# Designing a minibinder against UPF0248 protein HZB03_02475

The starting design is a 94-residue minibinder that rests its second and third helices, and part of its third strand, against the target, UPF0248 protein HZB03_02475 from a Candidatus Woesearchaeota archaeon. All structures and binding effects here come from evaluating computer-built interfaces, not from measurement.

Target sequence: MQPIRELLSKIMWDPNENPELYSIFYLDRIKNKLAEVTFEDIISISENFMLITHDDEQVDIPLHRVREVRCEGKLIWQRPKSEMD

Starting binder sequence: DEDEEEEFEEFMALFLMIAKAMLRDDDDYRVFLEGGNLHIEIDGASITIDMRRIFRDLREFLERVGGSDPEMMERMIKRFLRRIIRALRRRRRQ

In silico complex, binder last:
């Protein structure tokens, strides 16, 4: 399975990818449920974080909290059950 | 690494030049580099981008795909900036 960092970086930079088609779902530890972010609100991808805009603030979301990535609604990446908390 | 720092400075300069070209028809904007950050302001909305983070991510992507030519590099930067600027313009209308 492709590492989540490499997938997100490819979507961001590969000219053949269309970031508008993708949704990223991550665990919001405060609300204890999945939250959705799209590339409209993702600023950058680093080794262990994705930096997003949320309510006009920049927030680093740990990549290990990402659970699913969907393209046009179709699941294309999912965190393996063995790697879940 | 002295070569990497030169590459980073050239990257920042290219980013700034492209951003200014993309915004030159806007009436009220500011774009500038300060302390390794790119600052973009449009009609009261603003964003600050840590250029070292962008540089490292793009370099790592290019290493995975075997590099790029200057035209491809420019295209990727334009694509990134178009996304950021579009999001910033949406914020100013709110």
């Amino acid at each position: 399975m492709q590492p989540i960092r490499e997938l997100l970086s490819k979507i961001m930079w590969d000219p053949n990818e269309n970031p508008e088609l993708y949704s990223i779902f991550y665990l919001d530890r405060i609300k204890n449920k999945l939250a959705e972010v799209t590339f409209e609100d993702i600023i950058s991808i680093s080794e262990n974080f994705m930096l997003i805009t949320h309510d006009d603030e920049q927030v680093d979301i740990p990549l290990h909290r990402v659970r699913e990535v969907r393209c046009e609604g179709k699941l294309i990446w999912q965190r393996p059950k063995s790697e879940m908390d | 690494d002295e070569d990497e720092e030169e590459e980073f400075e050239e990257f920042m300069a290219l980013f700034l030049m492209i951003a200014k070209a993309m915004l030159r028809d806007d009436d009220d904007y500011r774009v500038f580099l300060e302390g390794g950050n790119l600052h973009i302001e449009i009609d009261g909305a603003s964003i600050t981008i840590d250029m070292r983070r962008i540089f490292r991510d793009l370099r790592e992507f290019l290493e995975r795909v075997g590099g790029s030519d200057p035209e491809m590099m420019e295209r990727m930067i334009k694509r990134f900036l178009r996304r950021i600027i579009r999001a910033l313009r949406r914020r100013r209308r709110q």

The binder's I54, L58, F61, M76 and F80 surround the target's W13, and its D57 hydrogen-bonds to the target's S9 and W13. Binder R79 and R83 bond to the target's backbone, while salt bridges form elsewhere along both helices. Each round makes substitutions in the best design so far, the incumbent, and is compared with it.

## Round 1: F61Y

What happens when F61, in the binder's second helix, gains a hydroxyl? The modelled interaction stays about the same, and the starting design remains the incumbent. Both rings lie against the target's K10, W13 and D14, and the hydroxyl adds no hydrogen bond to the target. Binder M76 loses contact with target P15, at no evident cost.

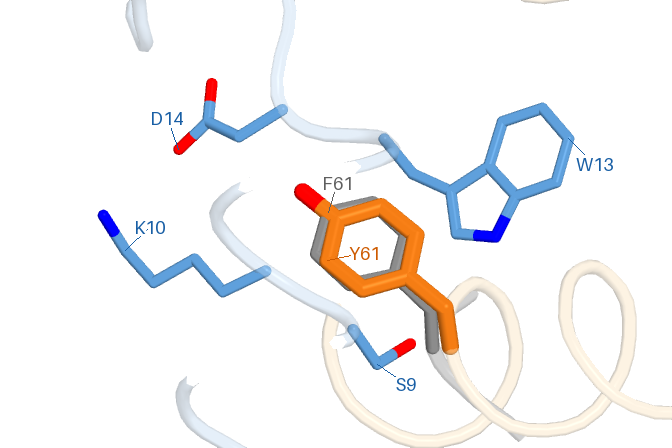
F61Y beside target S9, K10, W13 and D14, with the old side chain gray, the new one orange and the target's residues blue. Only one of the repeated predictions is pictured each time, with dashes for its possible hydrogen bonds; some don't hold up in repeat predictions, and the text doesn't count them.

## Round 2: R83A

How does the design respond to alanine in place of R83, in its third helix? It becomes a far poorer predicted binder, so arginine stays.

R83 lies against target F39 and hydrogen-bonds to the backbone of F39 and I42, whereas alanine only touches target E40. Binder R64 also loses its bond to the backbone of target E6. New contacts from binder F80 to target I43 and binder R86 to target E40 do not compensate. The likely cause is that a methyl group cannot replace arginine's reach and hydrogen-bond donors.

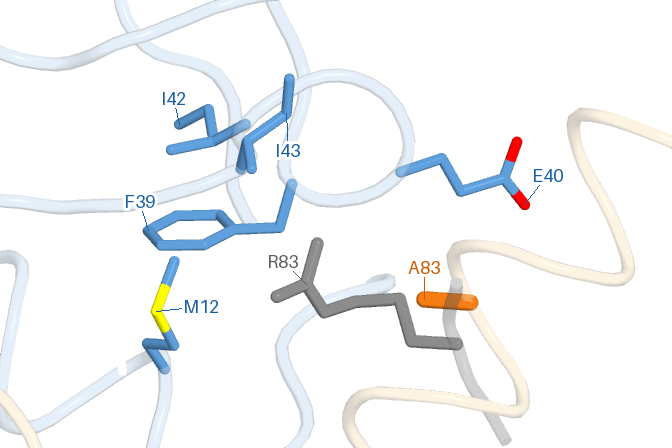
R83A with target M12, F39, E40, I42 and I43.

## Round 3: R91Y

What does tyrosine do at position 91, near the binder's C-terminus? The predicted effect is neutral, and the incumbent stands. A salt bridge to target D56 gives way to a hydrogen bond with target T53. Binder R79 adds a bond to the backbone of target W13, and binder R90 pairs with target D41. These gains may offset the lost bridge.

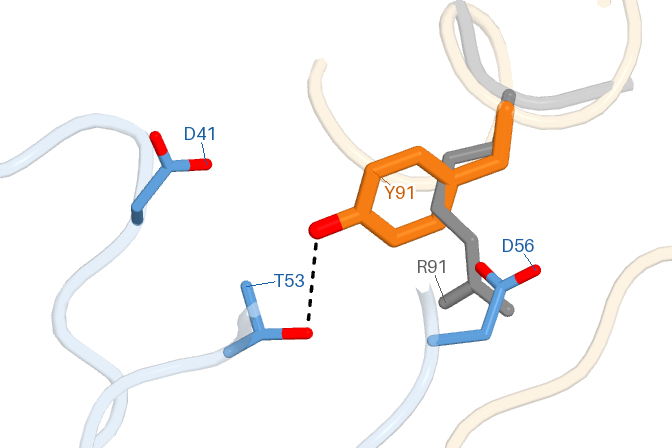
R91Y with target D41, T53 and D56.

## Round 4: I54L, D57Y, M76D and R90M

How do I54L and D57Y in the second helix fare together with M76D and R90M in the third? The predicted effect is strongly negative, and all four are discarded.

The variant has no reliable docked position, so only the old contacts are known. Binder I54, D57 and M76 all touch target W13, and binder R90 pairs with target E40. Replacing D57's carboxylate with a ring, or putting a charge beside the tryptophan at position 76, could be costly, but no single substitution can be blamed.

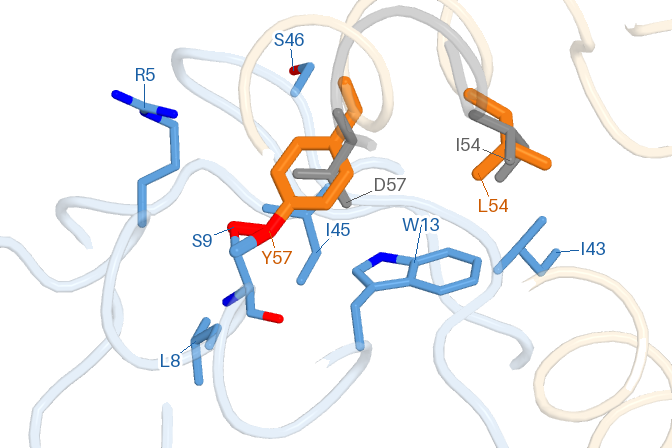
D57Y and I54L with target R5, L8, S9, W13, I43, I45 and S46.

## Round 5: R86Y

What follows from exchanging R86, in the third helix, for tyrosine? Predicted binding is essentially unchanged, and R86 is retained. The salt bridge to target E20 disappears, and the ring only grazes target E40. That bridge seems to contribute little, as is common for charge pairs exposed to water.

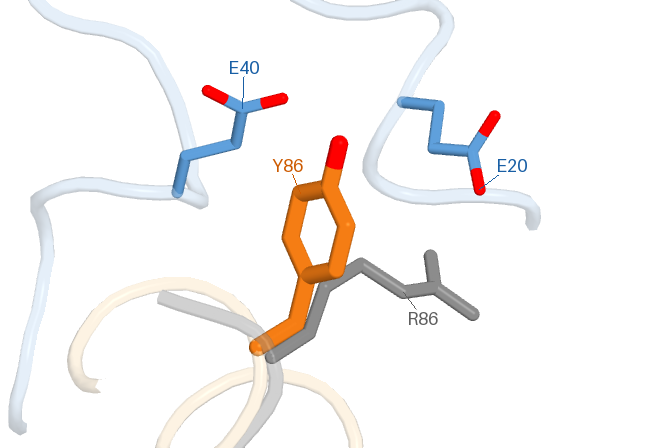
R86Y with target E20 and E40.

## Round 6: R79K

What is the effect of lysine instead of R79, also in the third helix? The modelled interaction gets stronger, and this variant becomes the incumbent.

Both side chains hydrogen-bond to the backbone of target I11, M12, D14 and E17, where a helix ends and a loop begins. Arginine lies against target P15 and P19, while lysine lies against M12, D14 and P19. Backbone carbonyls at a helix end welcome hydrogen-bond donors. Lysine may sit more comfortably among them, though such similar contacts do not settle the reason.

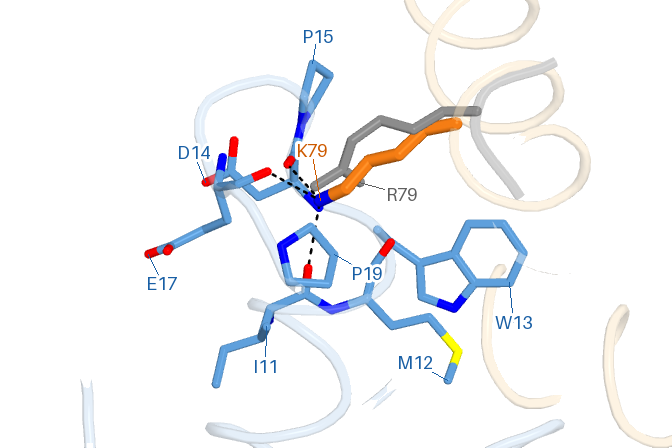
R79K with target I11, M12, W13, D14, P15, E17 and P19.

## Round 7: F61Y

What does F61Y do with K79 in place? The variant is neither a better nor a poorer predicted binder, so F61 stays. Tyrosine covers the same target residues as phenylalanine: K10, W13 and D14.

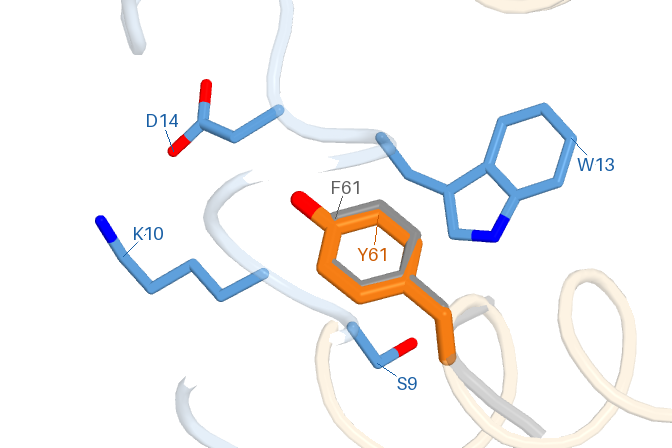
F61Y with target S9, K10, W13 and D14.

## Round 8: I54V

What comes of shortening I54, in the second helix, to valine? The modelled interaction holds about steady, and the incumbent is kept. Valine loses isoleucine's contact with target S44 but still reaches target W13, which suggests that the S44 contact is expendable.

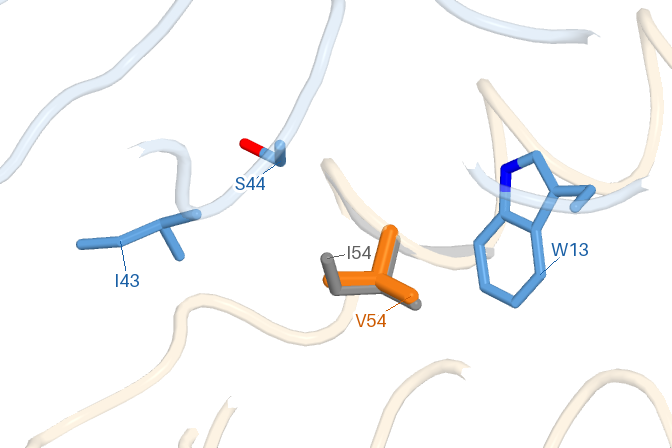
I54V with target W13, I43 and S44.

## Round 9: R53V, E60M, M73R and K79Y

How do R53V and E60M in the second helix combine with M73R and K79Y in the third? The result is a better predicted binder and the new incumbent, with all four substitutions carried forward.

Binder Y79 keeps hydrogen bonds to the backbone of target I11, D14 and E17, losing the one to M12. It also lies against target M12, W13, D14, P15, E17 and P19. Tyrosine plausibly suits this loop because it pairs a hydrogen-bonding tip with a broad ring.

Binder V53 gives up a salt bridge to target D60 and touches target S46. Binder M60 rests against target R5 instead of pairing with its charge. Position 73 makes no lasting target contact before or after.

Elsewhere, binder R83 gains contact with target P19 and E40, and binder R91 with target T53. Binder I54 and D57 leave target S44 and I45, respectively, and binder R64 no longer sits close to the like-charged target R5. Y79 is an appealing explanation, but the credit belongs to the whole set.

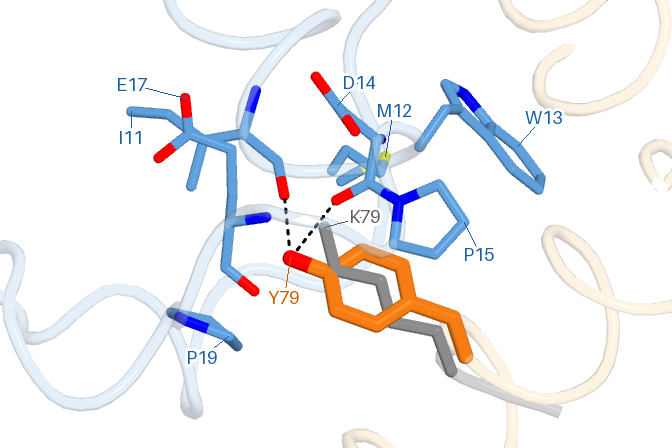
K79Y with target I11, M12, W13, D14, P15, E17 and P19.

## Round 10: I54F, D57I, M72Y and I84F

What results from I54F and D57I in the second helix, alongside M72Y and I84F in the third? The modelled interaction gets much weaker, and the incumbent is unchanged.

No dependable binding arrangement emerges. In the incumbent, binder D57 pairs with target R5 and hydrogen-bonds to target S9 and W13, none of which isoleucine's side chain can do. Phenylalanine at 54 might crowd target W13. Binder M72 only brushes target P15, as binder I84 does target I42 and I43. Like round 4, this set alters both 54 and 57, so their roles remain entangled.

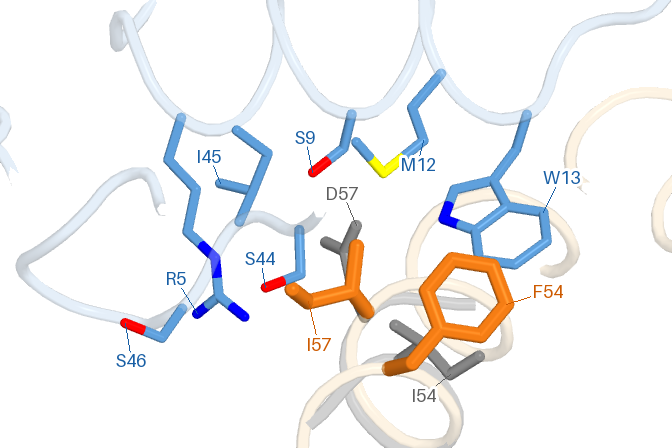
D57I and I54F, with the variant laid onto the earlier design's pose, beside target R5, S9, M12, W13, S44, I45 and S46.

## Round 11: F15N, M76F, R86D and R90H

How does the binder take F15N in its first helix, plus M76F, R86D and R90H in its third? It is a much poorer predicted binder, and none is adopted.

The model cannot place this variant with confidence. Beforehand, binder F15 grazes target W13, binder M76 lies against target W13 and P15, and binder R86 and R90 pair with target E20 and E40. Round 5 tolerates losing the E20 bridge, but aspartate could actively repel that glutamate. A rigid ring at 76 might fit badly, and asparagine at 15 might unsettle the binder's fold. None of these possibilities is isolated.

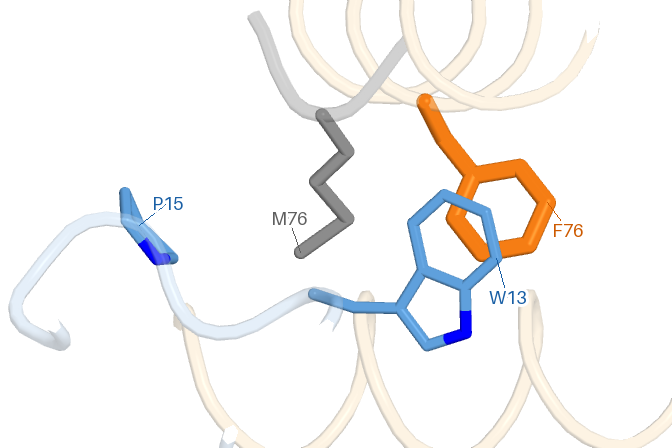
M76F with target W13 and P15.

## Round 12: F80Y

What does a hydroxyl on F80, in the third helix, bring? The predicted effect is negligible, so F80 remains. The ring still contacts target M12 and W13, and the hydroxyl bonds to the backbone of target I43, while binder Y79 loses its packing against target E17. A new hydrogen bond need not help, since it often just replaces one with water.

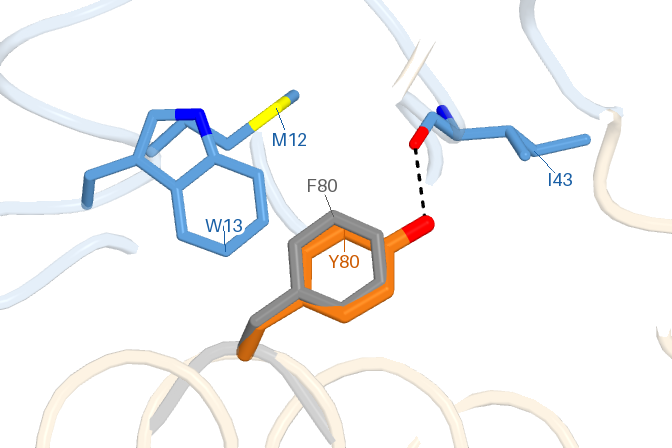
F80Y with target M12, W13 and I43.

## Round 13: F61Y

How does F61Y behave in the design carrying Y79? The modelled interaction is about as strong as before, and the incumbent holds. Tyrosine keeps contact with target K10 and W13 but not D14, and binder R90 gains a salt bridge to target D41. Across three backgrounds, the two rings appear interchangeable.

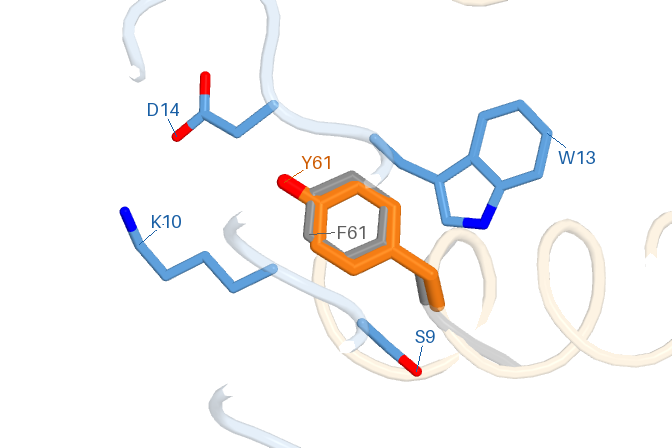
F61Y with target S9, K10, W13 and D14.

## Round 14: T48I

What changes when T48, in the binder's third strand, becomes isoleucine? Predicted binding hardly moves, and threonine stays. Either residue hydrogen-bonds to target Q58 through the backbone, which probably explains the tolerance.

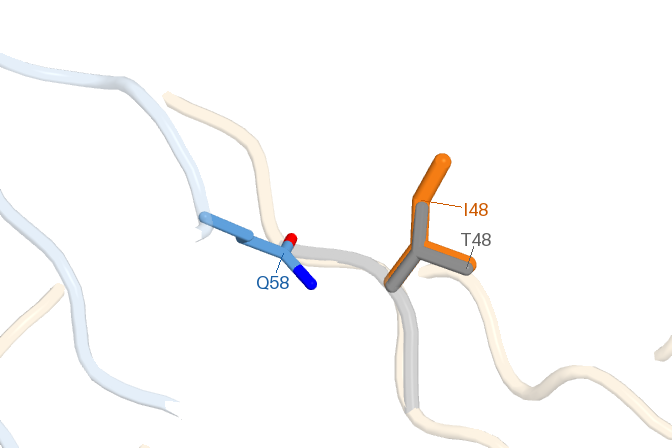
T48I with target Q58.

## Round 15: R56E

What does reversing the charge of R56, in the binder's second helix, do? The predicted effect is close to nil, and the substitution is dropped. Neither side chain keeps a regular contact with the target, so there is apparently little to gain or lose.

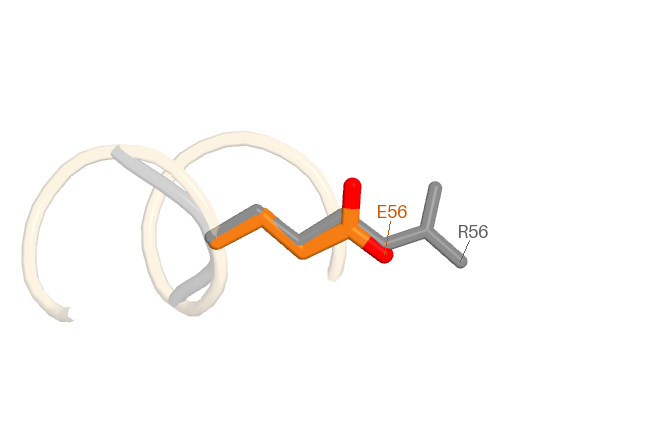
R56E, with no target residue close enough to be drawn.

## Round 16: V53L, L58Y, M60Q and R75F

What is the result of V53L, L58Y and M60Q in the second helix, with R75F in the third? The modelled interaction gets far weaker, and the incumbent stays.

This variant finds no trustworthy docking position. In the incumbent, binder V53, L58, M60 and R75 touch target S46, W13, R5 and P15, respectively. A bulky tyrosine at 58 could disturb the fit around the tryptophan, but any of the four may contribute.

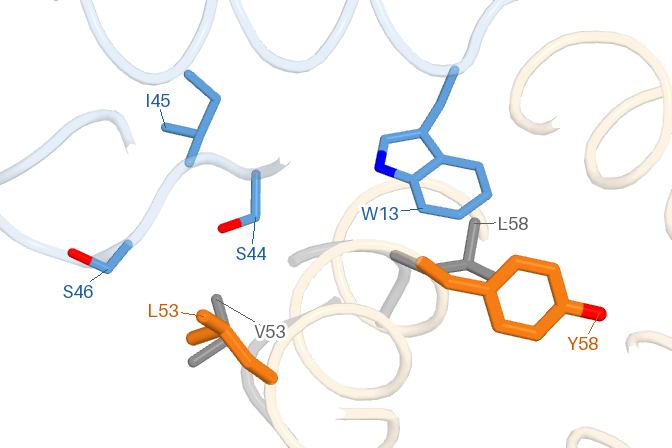
V53L and L58Y with target W13, S44, I45 and S46.

## The resulting design

The best design overall comes from round 9 and differs from the start by R53V, E60M, M73R and R79Y. It is a better predicted binder than the starting design, and its interface is modelled with confidence.

Final binder sequence: DEDEEEEFEEFMALFLMIAKAMLRDDDDYRVFLEGGNLHIEIDGASITIDMRVIFRDLRMFLERVGGSDPEMRERMIKYFLRRIIRALRRRRRQ

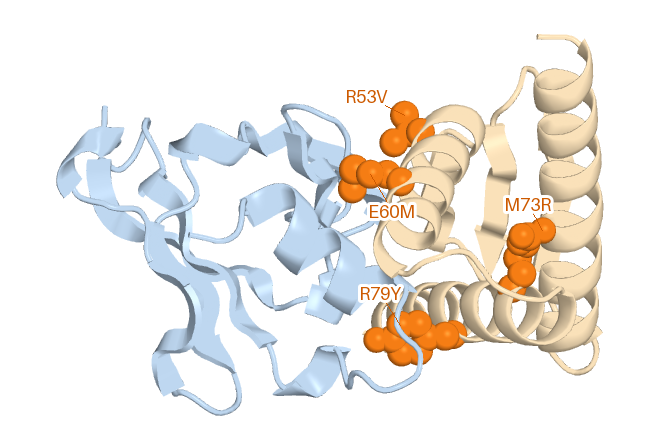
The final complex, with the target pale blue, the binder pale orange and the side chains that differ from the start as orange spheres.

## What this target wants

The predictions favor a hydrophobic cradle for target W13, built from binder positions 54, 58, 61, 76 and 80. Valine is tolerated at 54, and tyrosine at 61 or 80. Binder D57 supplies polar partners for target R5, S9 and W13.

They also favor side chains that bond to the target's backbone. Arginine at binder position 83 serves target F39 and I42, and replacing it with alanine is the one large predicted loss traced to a single substitution. Position 79 faces the target's I11–P19 stretch, where lysine is predicted to beat arginine, and tyrosine features in the best design alongside V53, M60 and R73.

The salt bridges from binder positions 86 and 91 each appear dispensable, and positions 48 and 56 accept the substitutions tried. Avoid truncating R83, and be wary of combinations that strip D57 of its carboxylate or add bulk or charge around target W13. Every such set gives much weaker predicted binding, although the individual culprits remain unknown.